Client: A glutamine on one strand of my target meets two heavy-chain loops of the antibody at once. The target is small ribosomal subunit protein bS16c: MVKLRLKRYGRKQQNTYRIVAIDAQSRREGRALEEVGFYNLRKDQTQLDILAIVNLIREGAQPTETVYDILRKAGIFERIKANP

The starting Fv, numbered sequentially along each chain, is: VH: EVQLVESGAEVKKPGASVKVSCKASGYTSTYALIHWVRQAPGQRLEWMGWINFNIDYAKYSQKFQDRVTITRDTSASTAYMELSSLRSEDTAIYYCARSDDETVGGIILTRGDLLDYWGQGTLVTVSS VL: QSALTQPASVSGSPGQSITISCTGTSSDIGGGNYVSWFQQHPGKAPKLMLYDDSKRASGVSSRFSGSKSGNTASLTISGLQAEDEADYYCSSYASFSKYVFGGGTKLTVL

Predicted structure:
Amino acid sequence: MVKLRLKRYGRKQQNTYRIVAIDAQSRREGRALEEVGFYNLRKDQTQLDILAIVNLIREGAQPTETVYDILRKAGIFERIKANP
Amino acid sequence: EVQLVESGAEVKKPGASVKVSCKASGYTSTYALIHWVRQAPGQRLEWMGWINFNIDYAKYSQKFQDRVTITRDTSASTAYMELSSLRSEDTAIYYCARSDDETVGGIILTRGDLLDYWGQGTLVTVSS
Amino acid sequence: QSALTQPASVSGSPGQSITISCTGTSSDIGGGNYVSWFQQHPGKAPKLMLYDDSKRASGVSSRFSGSKSGNTASLTISGLQAEDEADYYCSSYASFSKYVFGGGTKLTVL
Repeated sequence: MVKLRLKRYGRKQQNTYRIVAIDAQSRREGRALEEVGFYNLRKDQTQLDILAIVNLIREGAQPTETVYDILRKAGIFERIKANP
Repeated sequence: EVQLVESGAEVKKPGASVKVSCKASGYTSTYALIHWVRQAPGQRLEWMGWINFNIDYAKYSQKFQDRVTITRDTSASTAYMELSSLRSEDTAIYYCARSDDETVGGIILTRGDLLDYWGQGTLVTVSS
Repeated sequence: QSALTQPASVSGSPGQSITISCTGTSSDIGGGNYVSWFQQHPGKAPKLMLYDDSKRASGVSSRFSGSKSGNTASLTISGLQAEDEADYYCSSYASFSKYVFGGGTKLTVL
């Protein structure tokens, strides 16, 4: 199962995150992590790699609650629904 | 309007490496995806990979993943493609291409399926 | 990596309509991913003609239209003109956010 979650980047005081895809079921060394976005809580600045995220969601990736809210605000689920 | 200007033609020997640059100029966003696509003489377009310029993260086609490295320098608005262990079949024109981004709900969406800006192409010739 | 499948060539006479097919799999077109179409004249960089399956890029004639059904996308050129003679490529995202091109179709205007 692939999860979409925030991963802290840089110093904790800057509240800078990458949005990553993690294969929670992979036990092999060299499991792939995808970095599909950037989230800065302090600056309220978000950037998403929309094609990567849409593909992952269509393939069953499960966003955490925080990532889900980001995707909903960006209209990602509406975009997927419009082109099922 | 965005312009993508690639570095000049190169002649290389088998076994060498080549590094092609792609500089964006004009009005542009720093959040683009930059693709690298090559075309050998008389052959089809072949996708090599892309880089997300903002987060410095690249994806590669399976064919090239062991020999290609795509990087960027945000201060120079420039992406790079380096292909190592060159062979004669790597003789091709190498293009960079990008798409614009959009904003929805205050969130910047980077989009890589709208390749509306292309570089002029860089001819790389591999010969002994 | 698999390419999207296109016919190697198509031909038509001035004024006719022609259709170029682009067939993928469940990992790309069949997974609902958007299709783009590119025109390439000899010695030139590709030019985006259509995106989002059927939307025309800026400055592209309404003679160019696109559609998608199942694993197959189609480019239709109506009112064929001599300058339409070129190579045409489809493209889409594939599984794991990789990109693919079709093998290309050479359009000849007779």

Consultant: That is target Q47. Heavy CDR-H3 runs alongside its strand, CDR-H2 lies near target F38, and the light chain faces a neighbouring helix. Every structure and outcome here is a computed prediction, untested by experiment. Each trial is compared with the template, the best design so far.

Client: What about heavy I107S? The isoleucine nestles among target T46, L48, I70, K73 and A74.

Consultant: Computed binding goes down sharply. Serine reaches only T46, probably leaving a largely hydrophobic pocket unfilled.

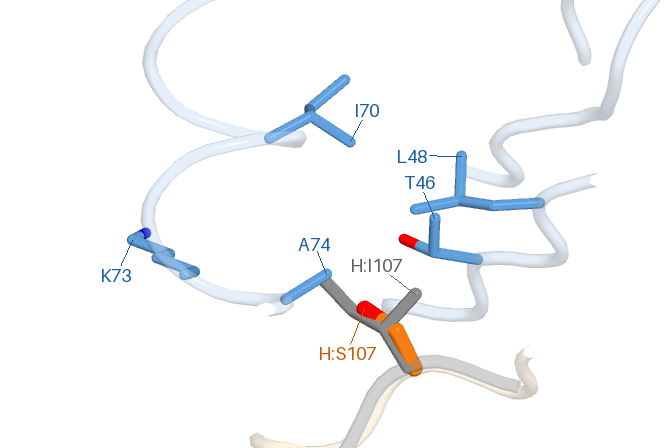
Heavy I107S by target T46, L48, I70, K73 and A74, with the old side chain gray, the new orange and target residues blue. Throughout, dashed lines are the polar contacts of just the one model drawn; the text follows the consensus of the predictions, so the two can differ.

Client: And light G32N, where the glycine backbone hydrogen-bonds to target R58 and N83?

Consultant: It is predicted to bind more tightly and becomes the template. Those bonds go, but asparagine rests against target N55, perhaps fitting the polar helix surface better.

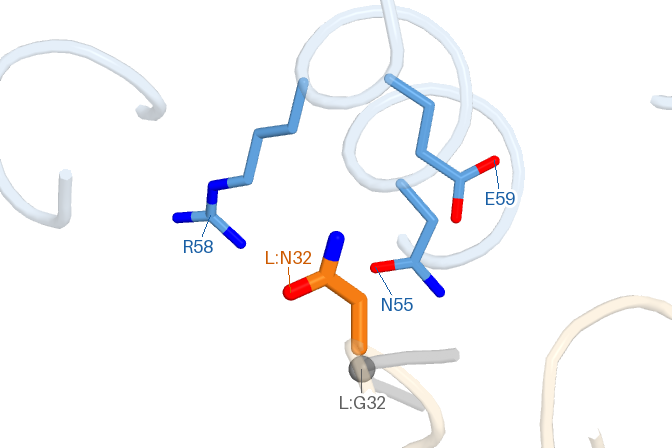
Light G32N near target N55, R58 and E59, with the old binder overlaid on the new pose.

Client: Heavy D113 lies against target L51. What does D113Y do?

Consultant: It is predicted to destabilize the complex greatly. Tyrosine still meets L51, so the contacts offer no explanation.

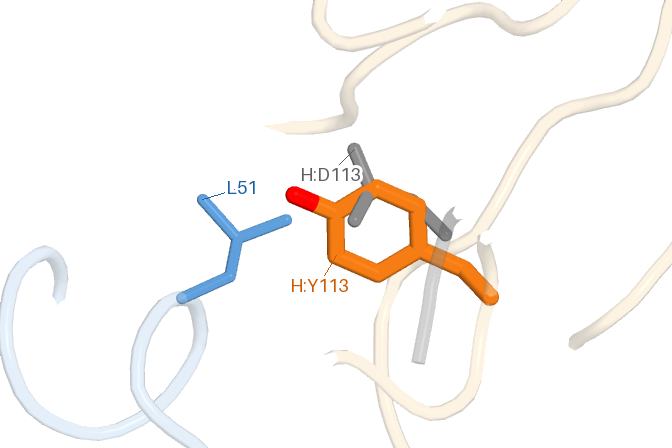
Heavy D113Y beside target L51.

Client: Heavy F53 has no steady target contact. How does F53P fare?

Consultant: Computed binding is essentially unchanged, so the template stays. Proline makes no contact either, though heavy Y31 and N54 now reach target F38.

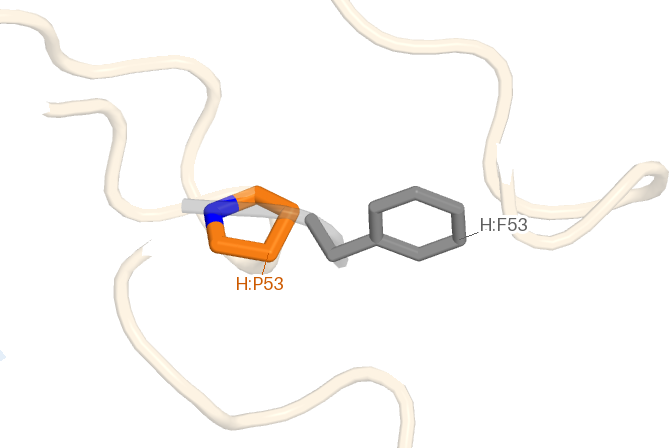
Heavy F53P, with the old binder overlaid on the new pose and no target residue close enough to draw.

Client: What of heavy I107N/light F96Y? The isoleucine fills its pocket, while the phenylalanine grazes target E34.

Consultant: The pair scores far below the template in the predictions. Tyrosine still only grazes E34. Asparagine hydrogen-bonds to target T46 and touches A74, but loses L48, I70 and K73. As with serine, I suspect lost hydrophobic packing, though the replacements aren't separated.

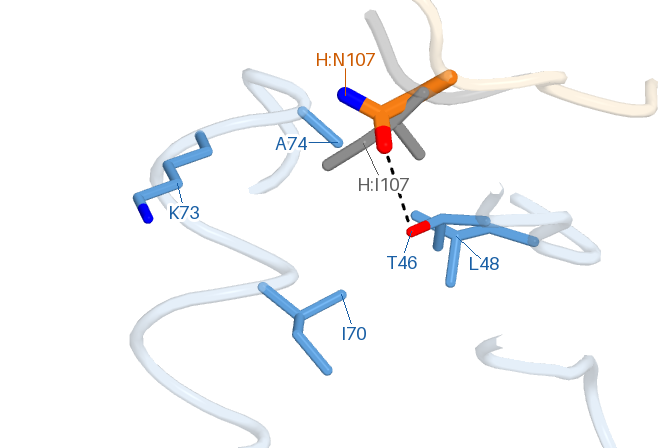
Heavy I107N among target T46, L48, I70, K73 and A74.

Client: Take heavy T110R/light Y34F. The threonine hydrogen-bonds to target Q47 and pairs backbones with L48 and I50. The tyrosine touches target L51 and hydrogen-bonds to N55 and R58.

Consultant: Together they are predicted to impair binding severely. Arginine keeps the backbone pairing and adds a salt bridge to target D49, while phenylalanine keeps only L51. Both hydroxyls and their hydrogen bonds are gone, and either loss could matter.

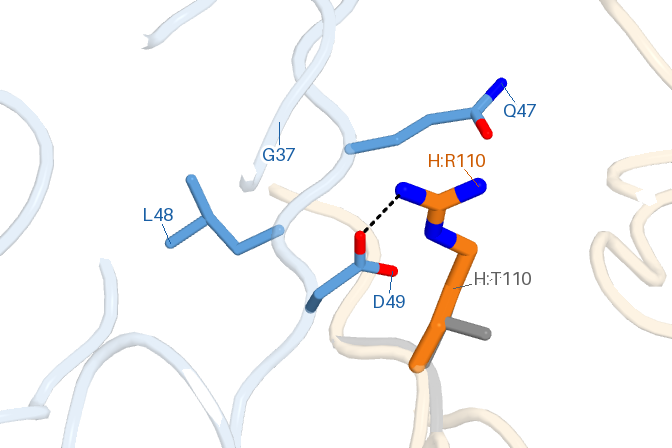
Heavy T110R with target G37, Q47, L48 and D49.

Client: Heavy N52 also hydrogen-bonds to target Q47. What about N52A?

Consultant: Predicted binding holds about level, and the template keeps asparagine. Alanine hardly reaches Q47, suggesting that this bond is dispensable.

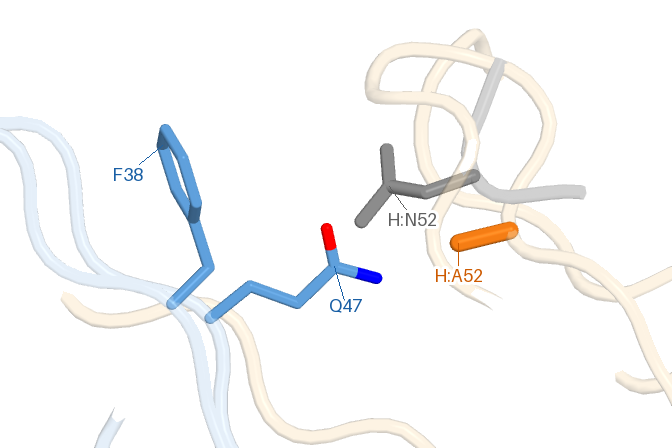
Heavy N52A near target F38 and Q47.

Client: And light Y93H? The tyrosine hydrogen-bonds to target D49 and leans on L51.

Consultant: It is predicted to bind much more weakly. Histidine retains L51 but loses the D49 bond, probably because it lacks tyrosine's reach.

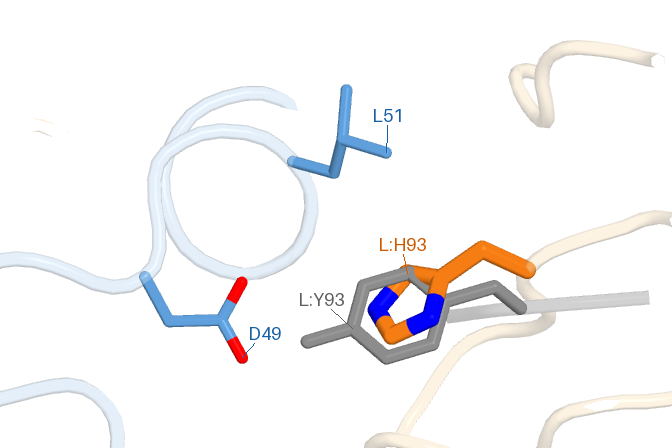
Light Y93H beside target D49 and L51.

Client: Heavy Y57 touches target Y9, R18 and F38 and hydrogen-bonds to E35. How does Y57I compare?

Consultant: It scores about the same in the predictions and isn't carried forward. Isoleucine keeps only R18 and F38, so nonpolar contact may suffice here.

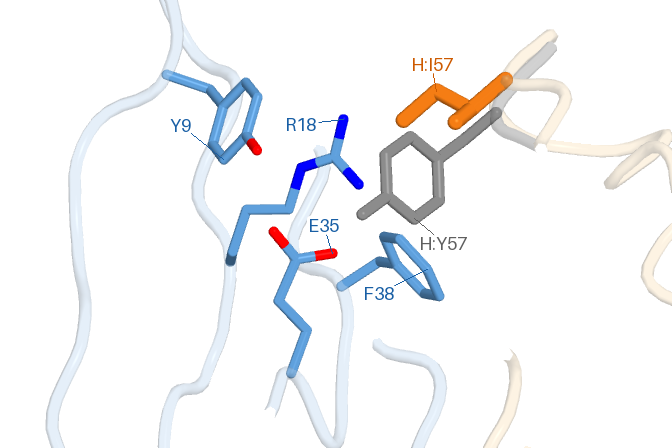
Heavy Y57I with target Y9, R18, E35 and F38.

Client: What if light Y93L replaces that tyrosine between target D49 and L51?

Consultant: Computed binding goes down, though less than with histidine. Leucine keeps L51, and heavy N52 picks up a bond to D49. Both replacements lose the tyrosine's hydrogen bond, which points to its hydroxyl.

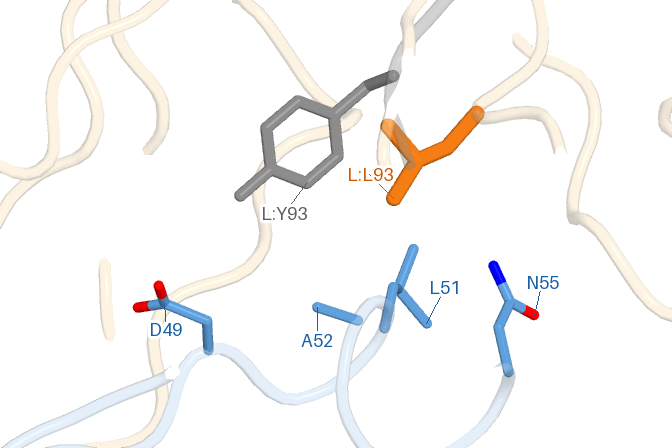
Light Y93L near target D49, L51, A52 and N55.

Client: Consider heavy I55M/R111V. The isoleucine touches target F38, and the arginine lies across target I50 and L51.

Consultant: The pair is predicted to destabilize the complex. The pose shifts, methionine adds target Q45 and T46, and valine only brushes I50 and L51. Less cover for those hydrophobic residues may be the cost, but neither replacement is isolated.

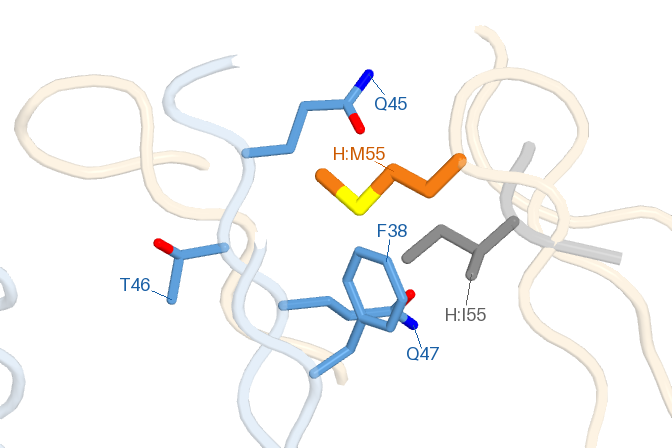
Heavy I55M with target F38, Q45, T46 and Q47.

Client: And heavy R111G/light N32G, replacing that same arginine and the asparagine against target N55?

Consultant: Computed binding goes down steeply. Heavy G111 scarcely meets I50 and L51, and light G32 has no steady contact. This undoes the earlier gain and may also loosen CDR-H3, so both could contribute.

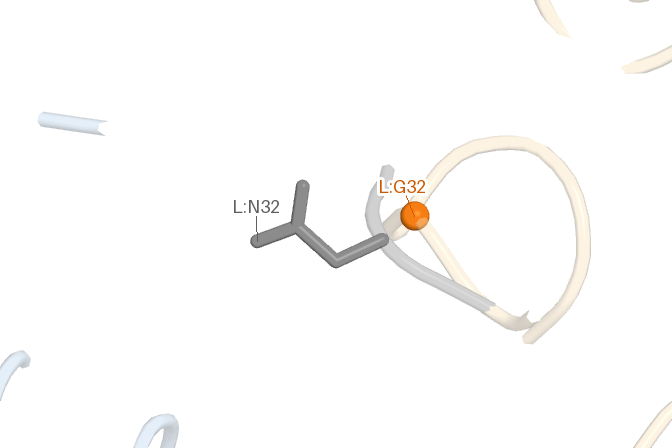
Light N32G, with the old binder overlaid on the new pose and no target residue within drawing range.

Client: How about heavy L109D/D113G? The leucine sits against target L48 and I50, the aspartate against L51.

Consultant: They are predicted to impair binding badly. The pose shifts and glycine loses L51. The new aspartate loses L48 and forms a salt bridge with target R79, while heavy E102 loses its own. A charge probably suits this hydrophobic patch poorly, though glycine may share the blame.

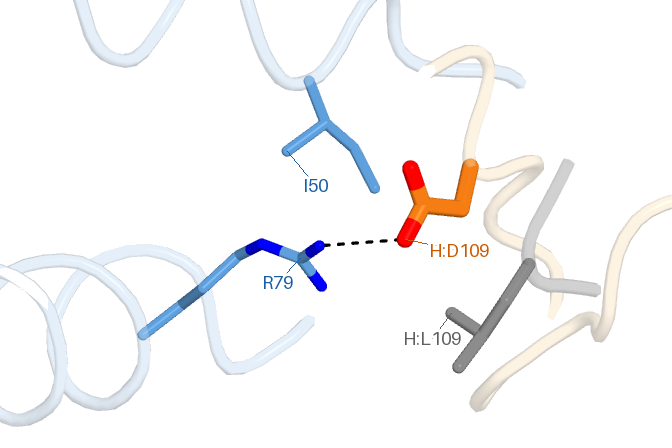
Heavy L109D by target I50 and R79, with the old binder overlaid on the new pose.

Client: Then heavy L109W/light S95N? The leucine touches target L48 and I50, and the serine skims target E34.

Consultant: This scores far below the template in the predictions. No reliable pose emerges, so new contacts can't be described. Tryptophan may be too bulky, but that is a guess.

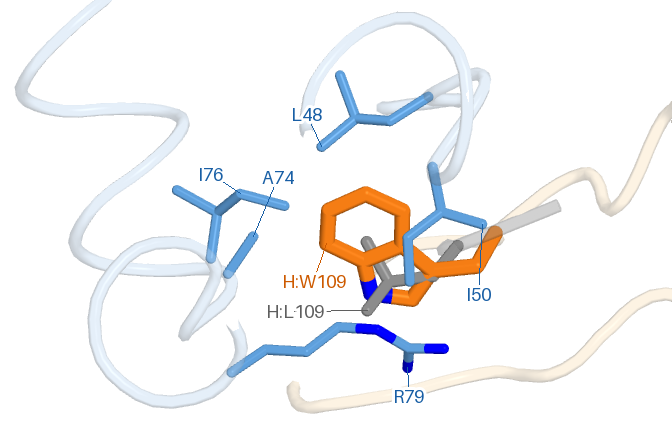
Heavy L109W near target L48, I50, A74, I76 and R79.

Client: What does heavy L114E do? That leucine makes no lasting target contact.

Consultant: It is predicted to improve binding and becomes the template. Glutamate makes none either, but heavy W50 and Y57 gain target Q47, heavy I55 gains Q45, and heavy I107 loses I70. Similar shifts accompany losing trials, so they don't explain the gain.

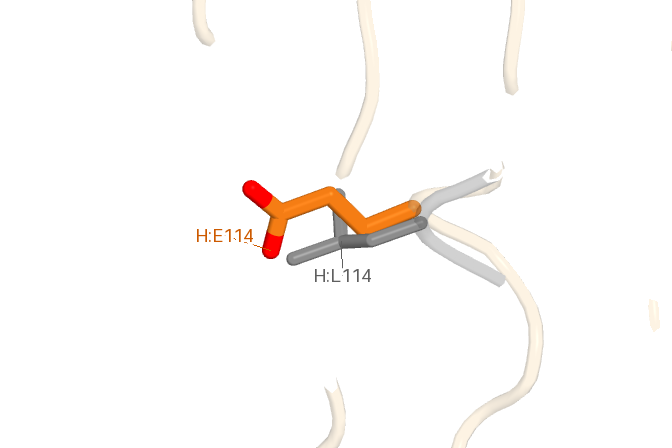
Heavy L114E, with the old binder overlaid on the new pose and no target residue near enough to show.

Client: And heavy F53P/light A94V? The phenylalanine has no steady contact, and the alanine just brushes target L51.

Consultant: Computed binding goes up, and both join the template. Their contacts are unchanged, so the effect may lie in loop shape. Proline alone makes little difference on the earlier template, which hints at valine or the combination.

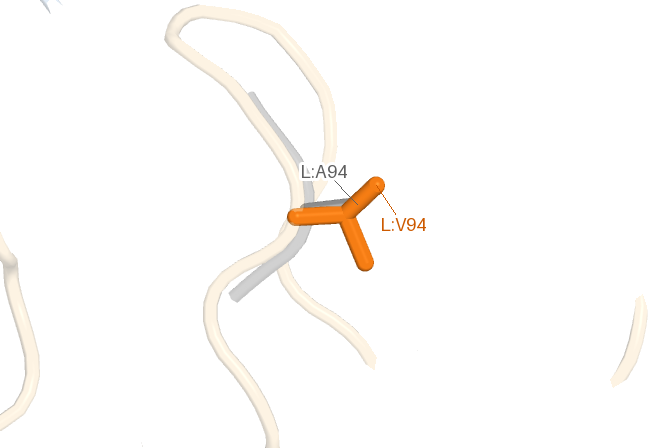
Light A94V, with no target residue close enough to draw.

Client: Heavy D101 also lacks a steady target contact. What about D101N?

Consultant: Predicted binding hardly moves, and the template stands. Asparagine also stays clear of the target, so this charge seems unimportant.

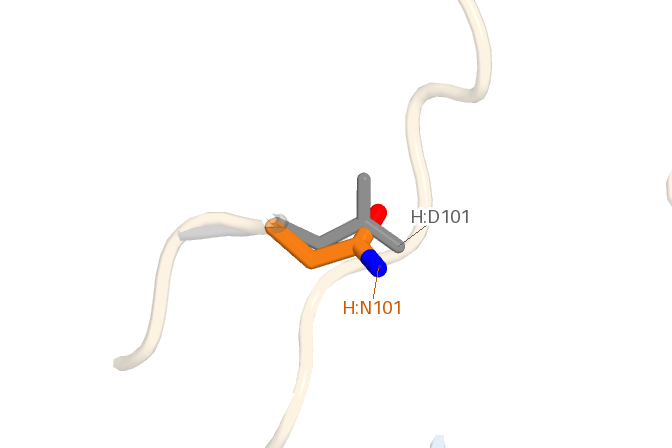
Heavy D101N, with no target residue within drawing range.

Client: And heavy L109Y, at the leucine against target L48 and I50?

Consultant: It is predicted to bind far more weakly. Tyrosine keeps I50 and hydrogen-bonds to the backbone of target A74, but loses L48. This single replacement suggests that leucine's fit matters more than an added bond.

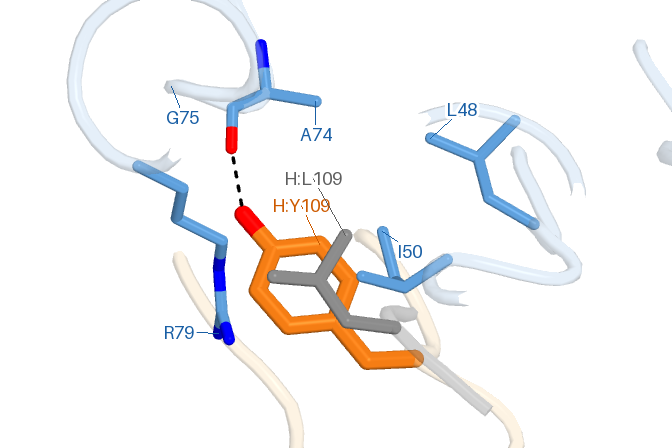
Heavy L109Y among target L48, I50, A74, G75 and R79.

Client: Which design is best overall?

Consultant: The one with heavy F53P/L114E and light G32N/A94V. It is predicted to bind far more tightly than the start, with a confidently modelled interface: VH: EVQLVESGAEVKKPGASVKVSCKASGYTSTYALIHWVRQAPGQRLEWMGWINPNIDYAKYSQKFQDRVTITRDTSASTAYMELSSLRSEDTAIYYCARSDDETVGGIILTRGDELDYWGQGTLVTVSS VL: QSALTQPASVSGSPGQSITISCTGTSSDIGGNNYVSWFQQHPGKAPKLMLYDDSKRASGVSSRFSGSKSGNTASLTISGLQAEDEADYYCSSYVSFSKYVFGGGTKLTVL

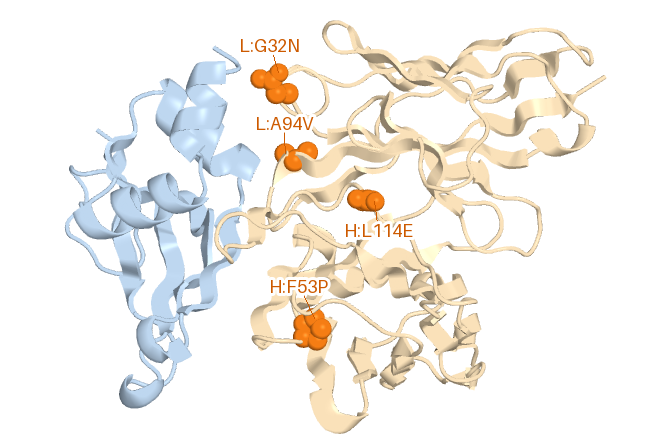
The final complex, target pale blue and binder pale orange, with side chains that differ from the start as orange spheres.

Client: So what does this target want?

Consultant: The predictions favor a CDR-H3 that pairs backbones with target T46 and L48, flanked by branched hydrophobic side chains: heavy I107 between L48 and A74, and heavy L109 against L48 and I50. They favor light Y93 for its bond to target D49, asparagine at light 32, and aspartate over tyrosine at heavy 113. Heavy T110, heavy R111 and light Y34 look worth keeping, on evidence from paired replacements only. Heavy 52, 57 and 101 tolerate the changes tried, and gains can come from positions off the interface, such as heavy 114. Avoid small polar residues at heavy 107, aromatic or acidic ones at heavy 109, and trading a snug hydrophobic fit for a new hydrogen bond or salt bridge.